The target was a phage tail assembly protein from Pseudomonadaceae, possibly only one domain of it. The binder was a nanobody of 119 residues, numbered sequentially along the chain.

Target sequence: MAEPLSFTLKFPFKNAAGDTISKLPIKRLKRKDISAAQTHTKDEAAMEDILVAKLLGITIEDLVEFDIADSKLATEVLREMANGGDLAAVLGRGAVAGAEAAAV

Starting design: QVQLVESGGGLVQAGGSLRLSCGASGTILSEYSVGWYRQASGKQRELVASILISGILNYADSVKGRFTISRDNAKNTVYLQMNSLKPEDTAVYYCKALNRFSPDGEEYWGQGTQVTVSS

A model of the two together, with the target as the first chain:
Amino acid sequence: MAEPLSFTLKFPFKNAAGDTISKLPIKRLKRKDISAAQTHTKDEAAMEDILVAKLLGITIEDLVEFDIADSKLATEVLREMANGGDLAAVLGRGAVAGAEAAAV
Amino acid sequence: QVQLVESGGGLVQAGGSLRLSCGASGTILSEYSVGWYRQASGKQRELVASILISGILNYADSVKGRFTISRDNAKNTVYLQMNSLKPEDTAVYYCKALNRFSPDGEEYWGQGTQVTVSS
Repeated sequence: MAEPLSFTLKFPFKNAAGDTISKLPIKRLKRKDISAAQTHTKDEAAMEDILVAKLLGITIEDLVEFDIADSKLATEVLREMANGGDLAAVLGRGAVAGAEAAAV
Repeated sequence: QVQLVESGGGLVQAGGSLRLSCGASGTILSEYSVGWYRQASGKQRELVASILISGILNYADSVKGRFTISRDNAKNTVYLQMNSLKPEDTAVYYCKALNRFSPDGEEYWGQGTQVTVSS
């Protein structure tokens, strides 16, 4: 299926509800999502967390449990999404390329 | 360690323009949220504009439409283009870099550059 890109965590974990967070479908954001985040907070770090959580379809509570490497890659996905860039390339970089390259 | 150096401040007539630069050494600014803050005499420091790691931009209401923040990753520099300047924009302008991923919430500040807008 050509459409659904996924974010695969390097360091999966089990959240407080007992769910394993490992592979998350990516949702593209719209201008209204950015505006809503900017209206709700002036804290730059919190604003960026809100948007990353939205694109991954998770809660902030789950996002703060990410390994720092996964958190950085998710932020790069947001950057590429905002620029209209190649999300598959960014995701391949994070998945040690081998997994992504094998799928291609 | 991280050092931020602002430049481009000065004296300008009302209605004029200035471009501030924030250059960094010891780090890559694209890994930081970068903001411009200003402090007028006798007032608290306030956010003017910021650019997030993702490239998302924020502006204070008082400068929307007049100021533009931008980032040049090749030059490791963040700019603040200030147009249609007013006497109320007179302040010391500071560059701040925030490490969103540091457990300590590390912030770095420049020493500031004076902007004076005469009427």

The starting design sat on the target's helices, mostly through CDR2 and CDR3. In CDR3, Arg100 formed salt bridges with the target's Glu48 and Asp49, hydrogen-bonded to its Thr75 and lay against its Ala45 and Glu48. Next to it, Phe101 covered the target's Ile68, Ser71, Lys72 and Thr75. In CDR2, Leu52 rested on the target's Glu44, Met47 and Glu48, Ile53 and Ser54 hydrogen-bonded to Glu48, Ile56 met Leu78, and Asn58 hydrogen-bonded to Gln38 while touching Met47. The backbones of Ser30 (CDR1) and Ile53 reached the target's Arg79, and the framework's Arg71 placed a like charge near that same residue.

Structures and outcomes alike were computed, not measured: each substitution was judged by how a structure prediction model scored the interface with and without it. Whether any of these designs really binds is unknown. Each candidate was built on the incumbent, the best design so far.

The pair p.Ser33Lys and p.Arg100Met was predicted to make binding much weaker, so the incumbent stayed. Ser33, in CDR1, had only grazed the target's Glu44, whereas Arg100 held the salt bridges to Glu48 and Asp49. The model could not place the new side chains with confidence. Methionine has no charge to offer those acids, which may be part of the reason, though the two substitutions were not separated.

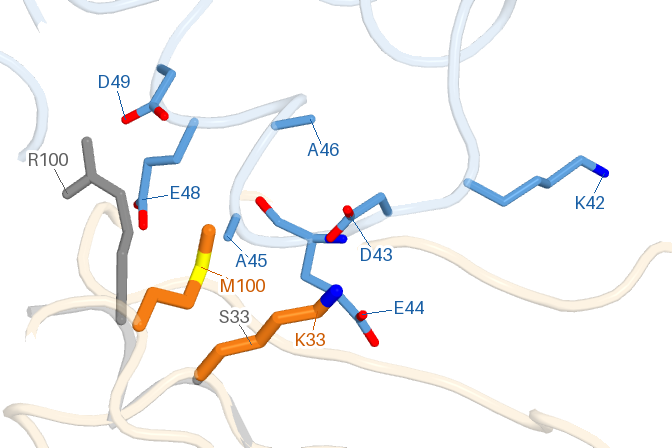
Close-up of p.Arg100Met and p.Ser33Lys laid onto the earlier design's pose, old side chains gray, new ones orange, and target residues including Glu44, Glu48 and Asp49 blue. Only one of the repeated predictions is pictured each time, with dashes for its possible hydrogen bonds; the discussion ignores those that don't recur across predictions.

With p.Ser30Ile, p.Asn58Gln, p.Leu98Val and p.Arg100Leu in place, the binder was predicted to underperform the incumbent by a wide margin, and none was kept. Ser30 had used its backbone to reach the target's Arg79, Asn58 had hydrogen-bonded to Gln38, and Leu98 had only brushed Ala45. No reliable new contacts were modelled. Losing the positive charge at 100 probably hurt, but four changes at once leave the blame shared.

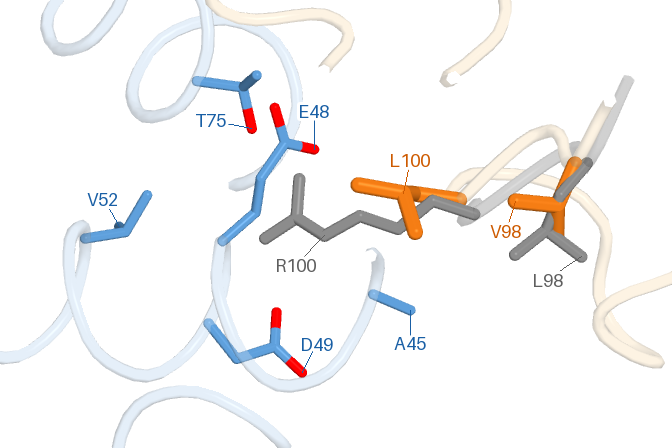
Close-up of p.Arg100Leu and p.Leu98Val, with the target's Ala45, Glu48, Asp49, Val52 and Thr75.

Within the binder, p.Asn58Asp together with p.Phe101Arg was predicted to decrease affinity for the target sharply, and the incumbent was retained. Asn58, in CDR2, had paired with the target's Gln38 and touched Met47; Phe101 had covered Ile68 and its neighbors. The modelled pose was too uncertain to show what replaced these contacts. Arginine at 101 would put a positive charge near the target's Lys72, a plausible penalty, but the pair cannot be untangled.

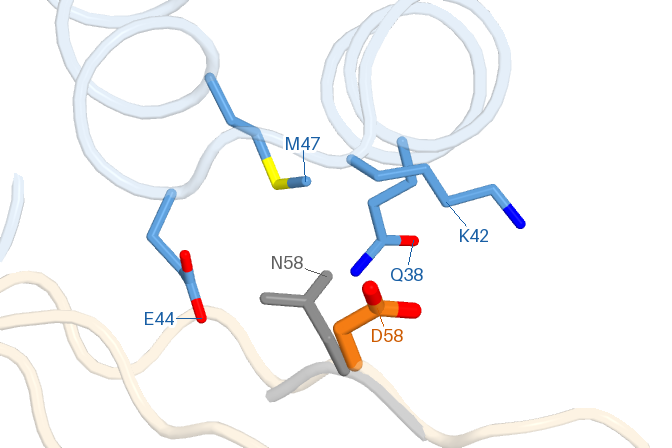
Close-up of p.Asn58Asp laid onto the earlier design's pose, with the target's Gln38, Lys42, Glu44 and Met47.

The complex formed by the target and the binder bearing p.Arg100Leu, this time alone, was predicted to be much looser than with the incumbent, which stayed in place. Arg100 had supplied the salt bridges to the target's Glu48 and Asp49 and the hydrogen bond to Thr75. Leucine is nonpolar and can make neither kind of contact, which probably explains the loss, although its own placement was unclear.

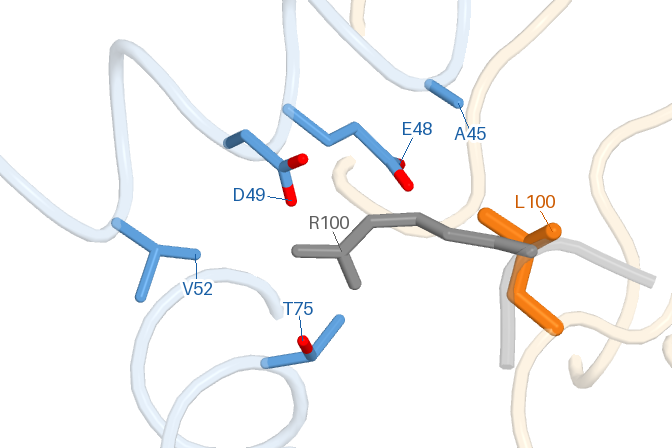
Close-up of p.Arg100Leu, with the target's Ala45, Glu48, Asp49, Val52 and Thr75.

It was p.Ser50Glu and p.Ile56Arg, both in CDR2, whose consequences came next: binding was predicted to worsen greatly, and neither was carried forward. Ser50 had lightly met the target's Glu44, and Ile56 had rested on Leu78. The new arrangement was not resolved with confidence. A second acid facing Glu44 and a charge in place of a greasy contact are both plausible faults, with no way to apportion them.

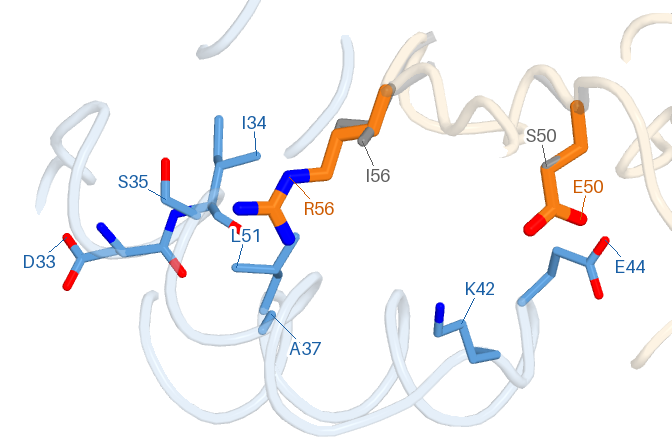
Close-up of p.Ile56Arg and p.Ser50Glu laid onto the earlier design's pose, with target residues including Ile34, Glu44 and Leu51.

The substitutions p.Ser54Arg and p.Leu98Arg were predicted to make binding much weaker, leaving the incumbent unchanged. Ser54, in CDR2, had hydrogen-bonded to the target's Glu48 and nestled against Leu78 and Arg79, while Leu98 in CDR3 had little contact. What the arginines did instead was not clear from the model. At 54, a large positive side chain beside the target's Arg79 may have been unwelcome, but the effect belongs to the pair.

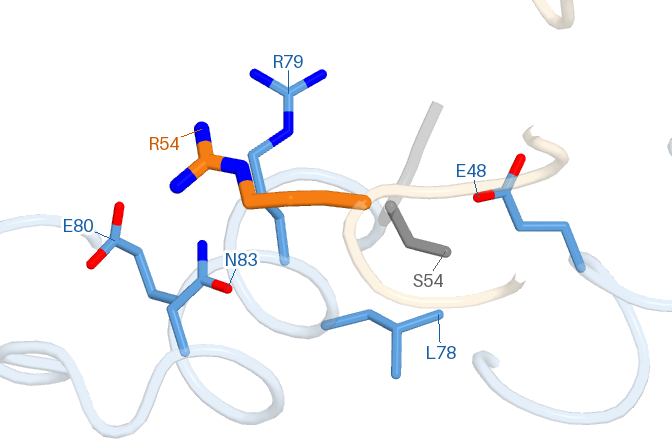
Close-up of p.Ser54Arg laid onto the earlier design's pose, with the target's Glu48, Leu78, Arg79, Glu80 and Asn83.

With p.Phe101Tyr in place, the binder was predicted to underperform the incumbent, though not drastically, and phenylalanine was kept. Phe101 had covered the target's Ile68, Ser71, Lys72 and Thr75. Tyrosine keeps the aromatic ring but adds a polar hydroxyl, which may have suited this partly nonpolar surface less well. The uncertain pose leaves that as a guess.

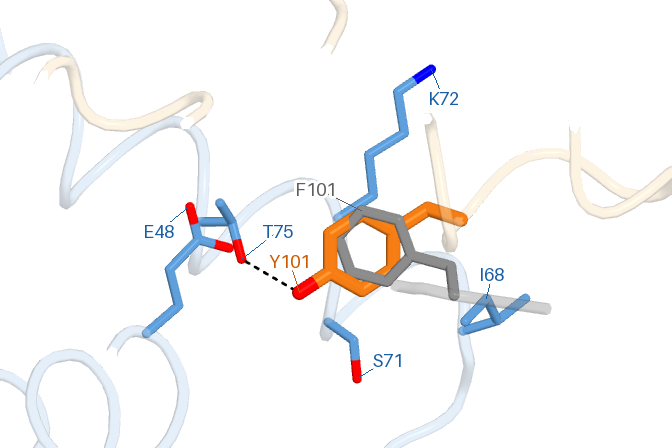
Close-up of p.Phe101Tyr, with the target's Glu48, Ile68, Ser71, Lys72 and Thr75.

Within the binder, the combination of p.Ser33Tyr, p.Leu52Phe, p.Ser54Leu and p.Arg100Gln was predicted to decrease affinity for the target severely, and the incumbent held. It altered the contact of Leu52 with the target's Glu44, Met47 and Glu48, the hydrogen bonding of Ser54 to Glu48, and the salt bridges of Arg100. No dependable replacement contacts emerged. Glutamine is polar but uncharged, so it could not restore those salt bridges; the other three changes may have contributed too.

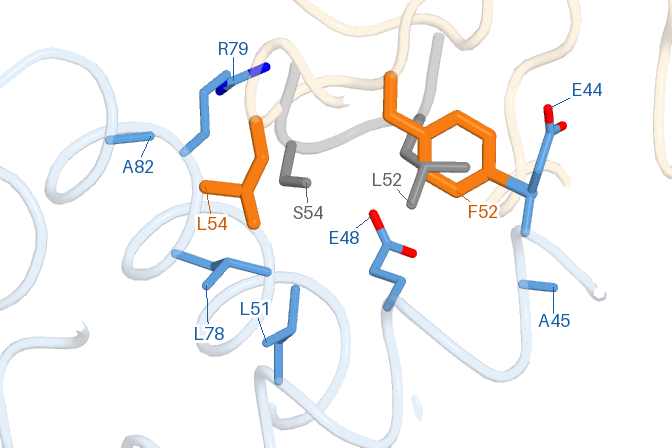
Close-up of p.Ser54Leu and p.Leu52Phe, with target residues including Glu44, Glu48, Leu78 and Arg79.

The complex formed by the target and the binder bearing p.Ser30Gln, p.Ser54Gly, p.Leu57Arg and p.Phe101Leu was predicted to be much looser than with the incumbent, which was not replaced. Ser30 and Leu57 had each contributed a backbone hydrogen bond, to the target's Arg79 and Gln38 respectively. Ser54 and Phe101 had offered side-chain contacts. Glycine has no side chain to replace that of serine, and leucine lacks an aromatic ring, but the model gave no firm pose with which to rank these losses.

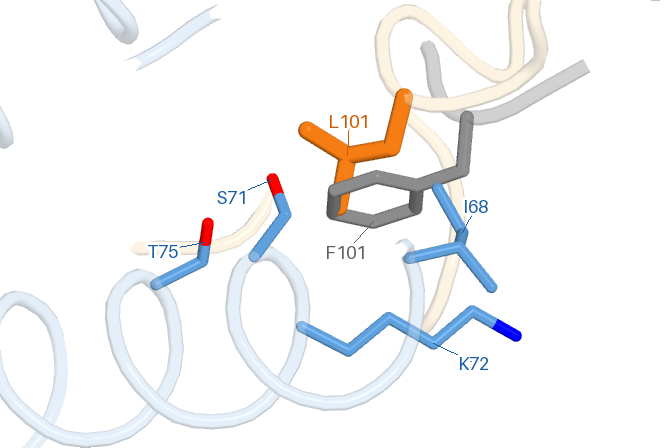
Close-up of p.Phe101Leu laid onto the earlier design's pose, with the target's Ile68, Ser71, Lys72 and Thr75.

It was p.Leu52Lys and p.Phe101Thr whose consequences were computed next: binding was predicted to worsen greatly, and both were dropped. Leu52 had lain across the target's Glu44, Met47 and Glu48, and Phe101 across Ile68 to Thr75. Their replacements could not be positioned confidently. Threonine is much smaller than phenylalanine and probably covers less of the surface, though the share due to lysine is unknown.

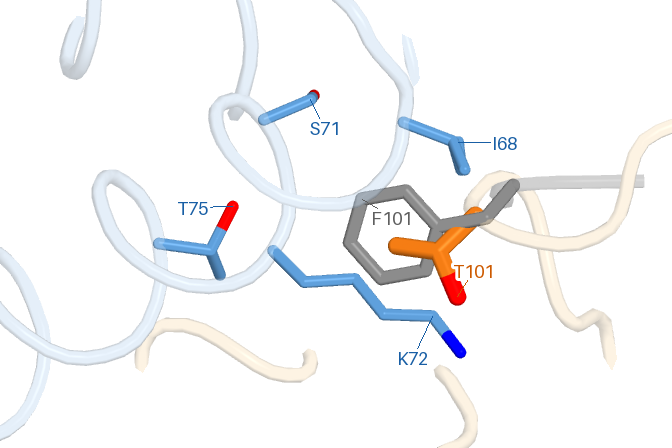
Close-up of p.Phe101Thr laid onto the earlier design's pose, with the target's Ile68, Ser71, Lys72 and Thr75.

The single substitution p.Gly55Asp was predicted to make binding much stronger, and it became the new incumbent. Gly55, in CDR2, had made no steady contact with the target. Asp55 settled against the target's Arg79 and hydrogen-bonded to Asn83, while Ser54 lost some contact with Glu48. A negative charge beside Arg79 is a likely reason for the gain.

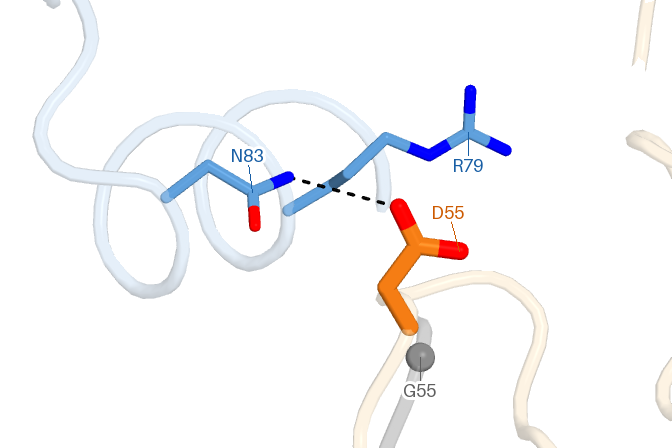
Close-up of p.Gly55Asp, with the target's Arg79 and Asn83.

With p.Ser50Asp and p.Asn99Asp added, the binder was predicted to underperform the new incumbent, so neither was kept. Asp50 still touched the target's Glu44 but now set a like charge beside it; residue 99 in CDR3 lacked steady contact before and after. Elsewhere, Leu52 lost Met47, Ile56 lost Ile34 and Arg100 lost its packing against Glu48, while Ser54 regained Glu48. Repulsion at Glu44 may have contributed, but the pair was not split.

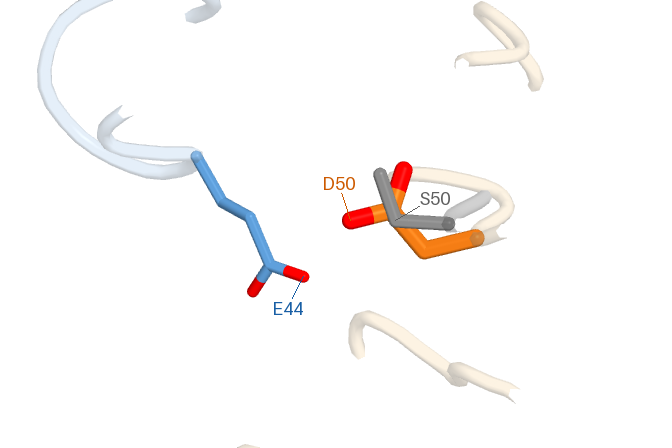
Close-up of p.Ser50Asp, with the target's Glu44.

Within the binder, p.Tyr32Leu with p.Arg100Lys was predicted to increase affinity for the target, and both were carried forward. Residue 32, in CDR1, had no steady contact in either form. Lys100 kept the salt bridges to the target's Glu48 and Asp49, the hydrogen bond to Thr75 and the contact with Ala45, but no longer lay against Glu48. Keeping the positive charge probably made the exchange tolerable; the contacts do not show where the gain came from.

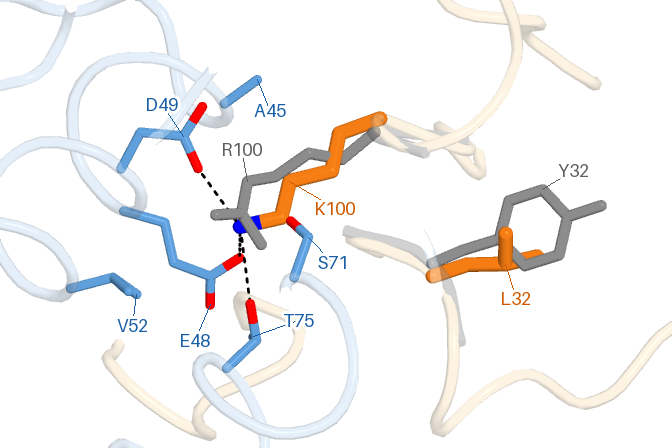
Close-up of p.Arg100Lys and p.Tyr32Leu, with target residues including Ala45, Glu48, Asp49 and Thr75.

The complex formed by the target and the binder bearing p.Leu98His was predicted to be looser than with the incumbent, which kept Leu98. Both side chains only skimmed the target's Ala45, and Phe101 even gained contact with Thr75. The listed contacts therefore do not explain the loss.

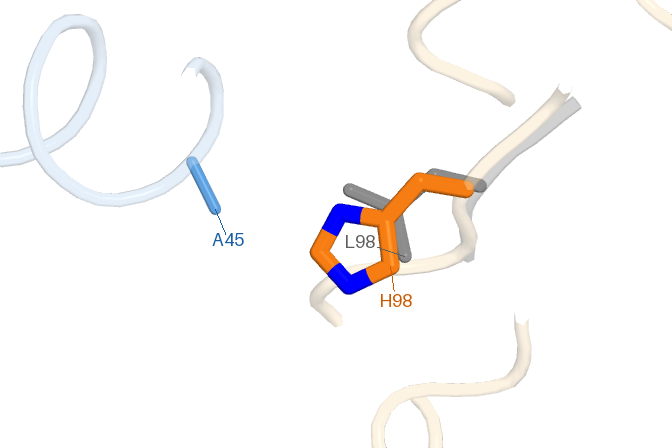
Close-up of p.Leu98His, with the target's Ala45.

It was p.Ile28Thr, p.Ser50Asp, p.Leu57Thr and p.Leu98His whose joint consequences were then computed: binding was predicted to improve, and all four were adopted. Asp50 gave up serine's hydrogen bond to the target's Glu44 and brought a like charge near it, but His98 now hydrogen-bonded to Glu44 and Ser33 moved against it. Thr57 kept the backbone hydrogen bond to Gln38, and residue 28 stayed without steady contact. The polar histidine contact may have helped offset the acidic pair, but no single change can claim the gain.

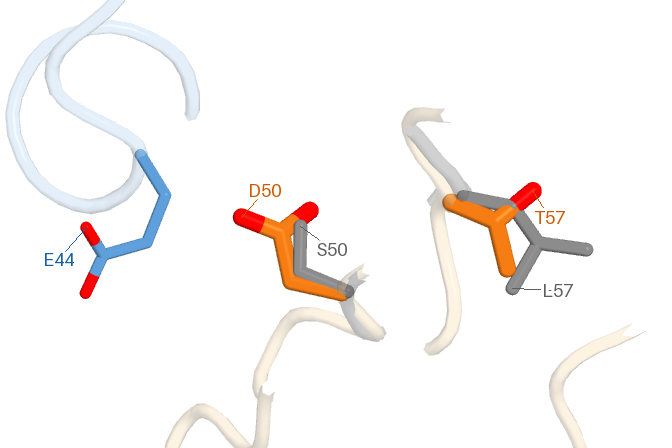
Close-up of p.Ser50Asp and p.Leu57Thr, with the target's Glu44.

The substitution p.Asn58Asp, now tested alone, was predicted to make binding much weaker, and Asn58 was retained. Asparagine had hydrogen-bonded to the target's Gln38 and touched Met47; aspartate merely skirted Gln38, and the neighboring Thr57 lost its backbone hydrogen bond to the same residue. Exchanging a neutral amide for a negative charge evidently did not suit this spot in the model.

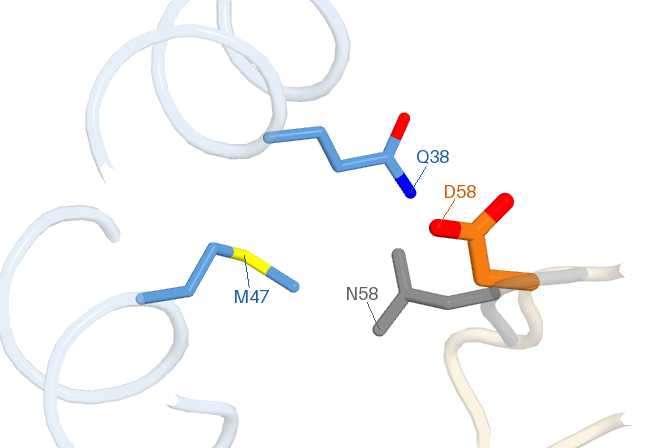
Close-up of p.Asn58Asp, with the target's Gln38 and Met47.

The best design overall was therefore the one carrying p.Ile28Thr, p.Tyr32Leu, p.Ser50Asp, p.Gly55Asp, p.Leu57Thr, p.Leu98His and p.Arg100Lys. It was predicted to bind far better than the starting design, with a confidently modelled interface.

Final design: QVQLVESGGGLVQAGGSLRLSCGASGTTLSELSVGWYRQASGKQRELVADILISDITNYADSVKGRFTISRDNAKNTVYLQMNSLKPEDTAVYYCKAHNKFSPDGEEYWGQGTQVTVSS

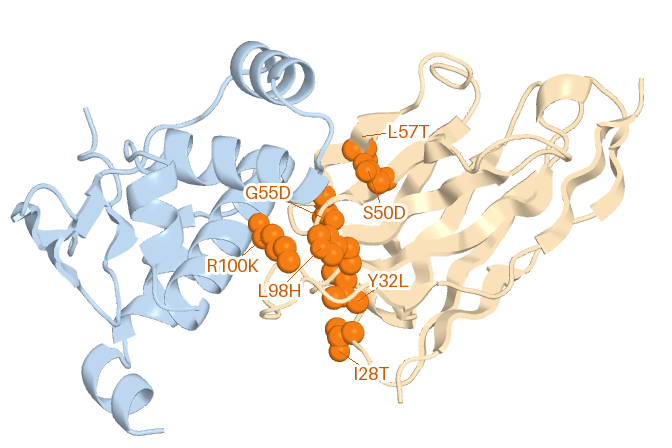
The whole final complex, target pale blue and binder pale orange, with the side chains that differ from the start shown as orange spheres.

For this target, the predictions favored a binder that matched its charges and kept its nonpolar contacts. Position 100 needed a positive side chain facing the target's Glu48 and Asp49: lysine served in an improved pair, leucine alone was much worse, and methionine and glutamine appeared only in failing combinations. Position 55 favored aspartate, beside Arg79 and Asn83, the clearest single gain. Position 58 favored asparagine against Gln38 and Met47; aspartate there was costly by itself.

Position 101 favored phenylalanine. Even tyrosine lost ground, and arginine, leucine and threonine all sat in much weaker combinations. Leu52, Ser54 and Ile56 carried contacts worth preserving, although their replacements were only tested alongside other changes. Around Glu44 the lesson is less settled: aspartate at 50 appeared in both a losing and a winning combination, and histidine at 98 lost alone but belonged to the winning one. Those two positions are best judged together. Overall, the predictions advised against removing the positive charge at 100, adding a negative one at 58, or giving up the aromatic ring at 101.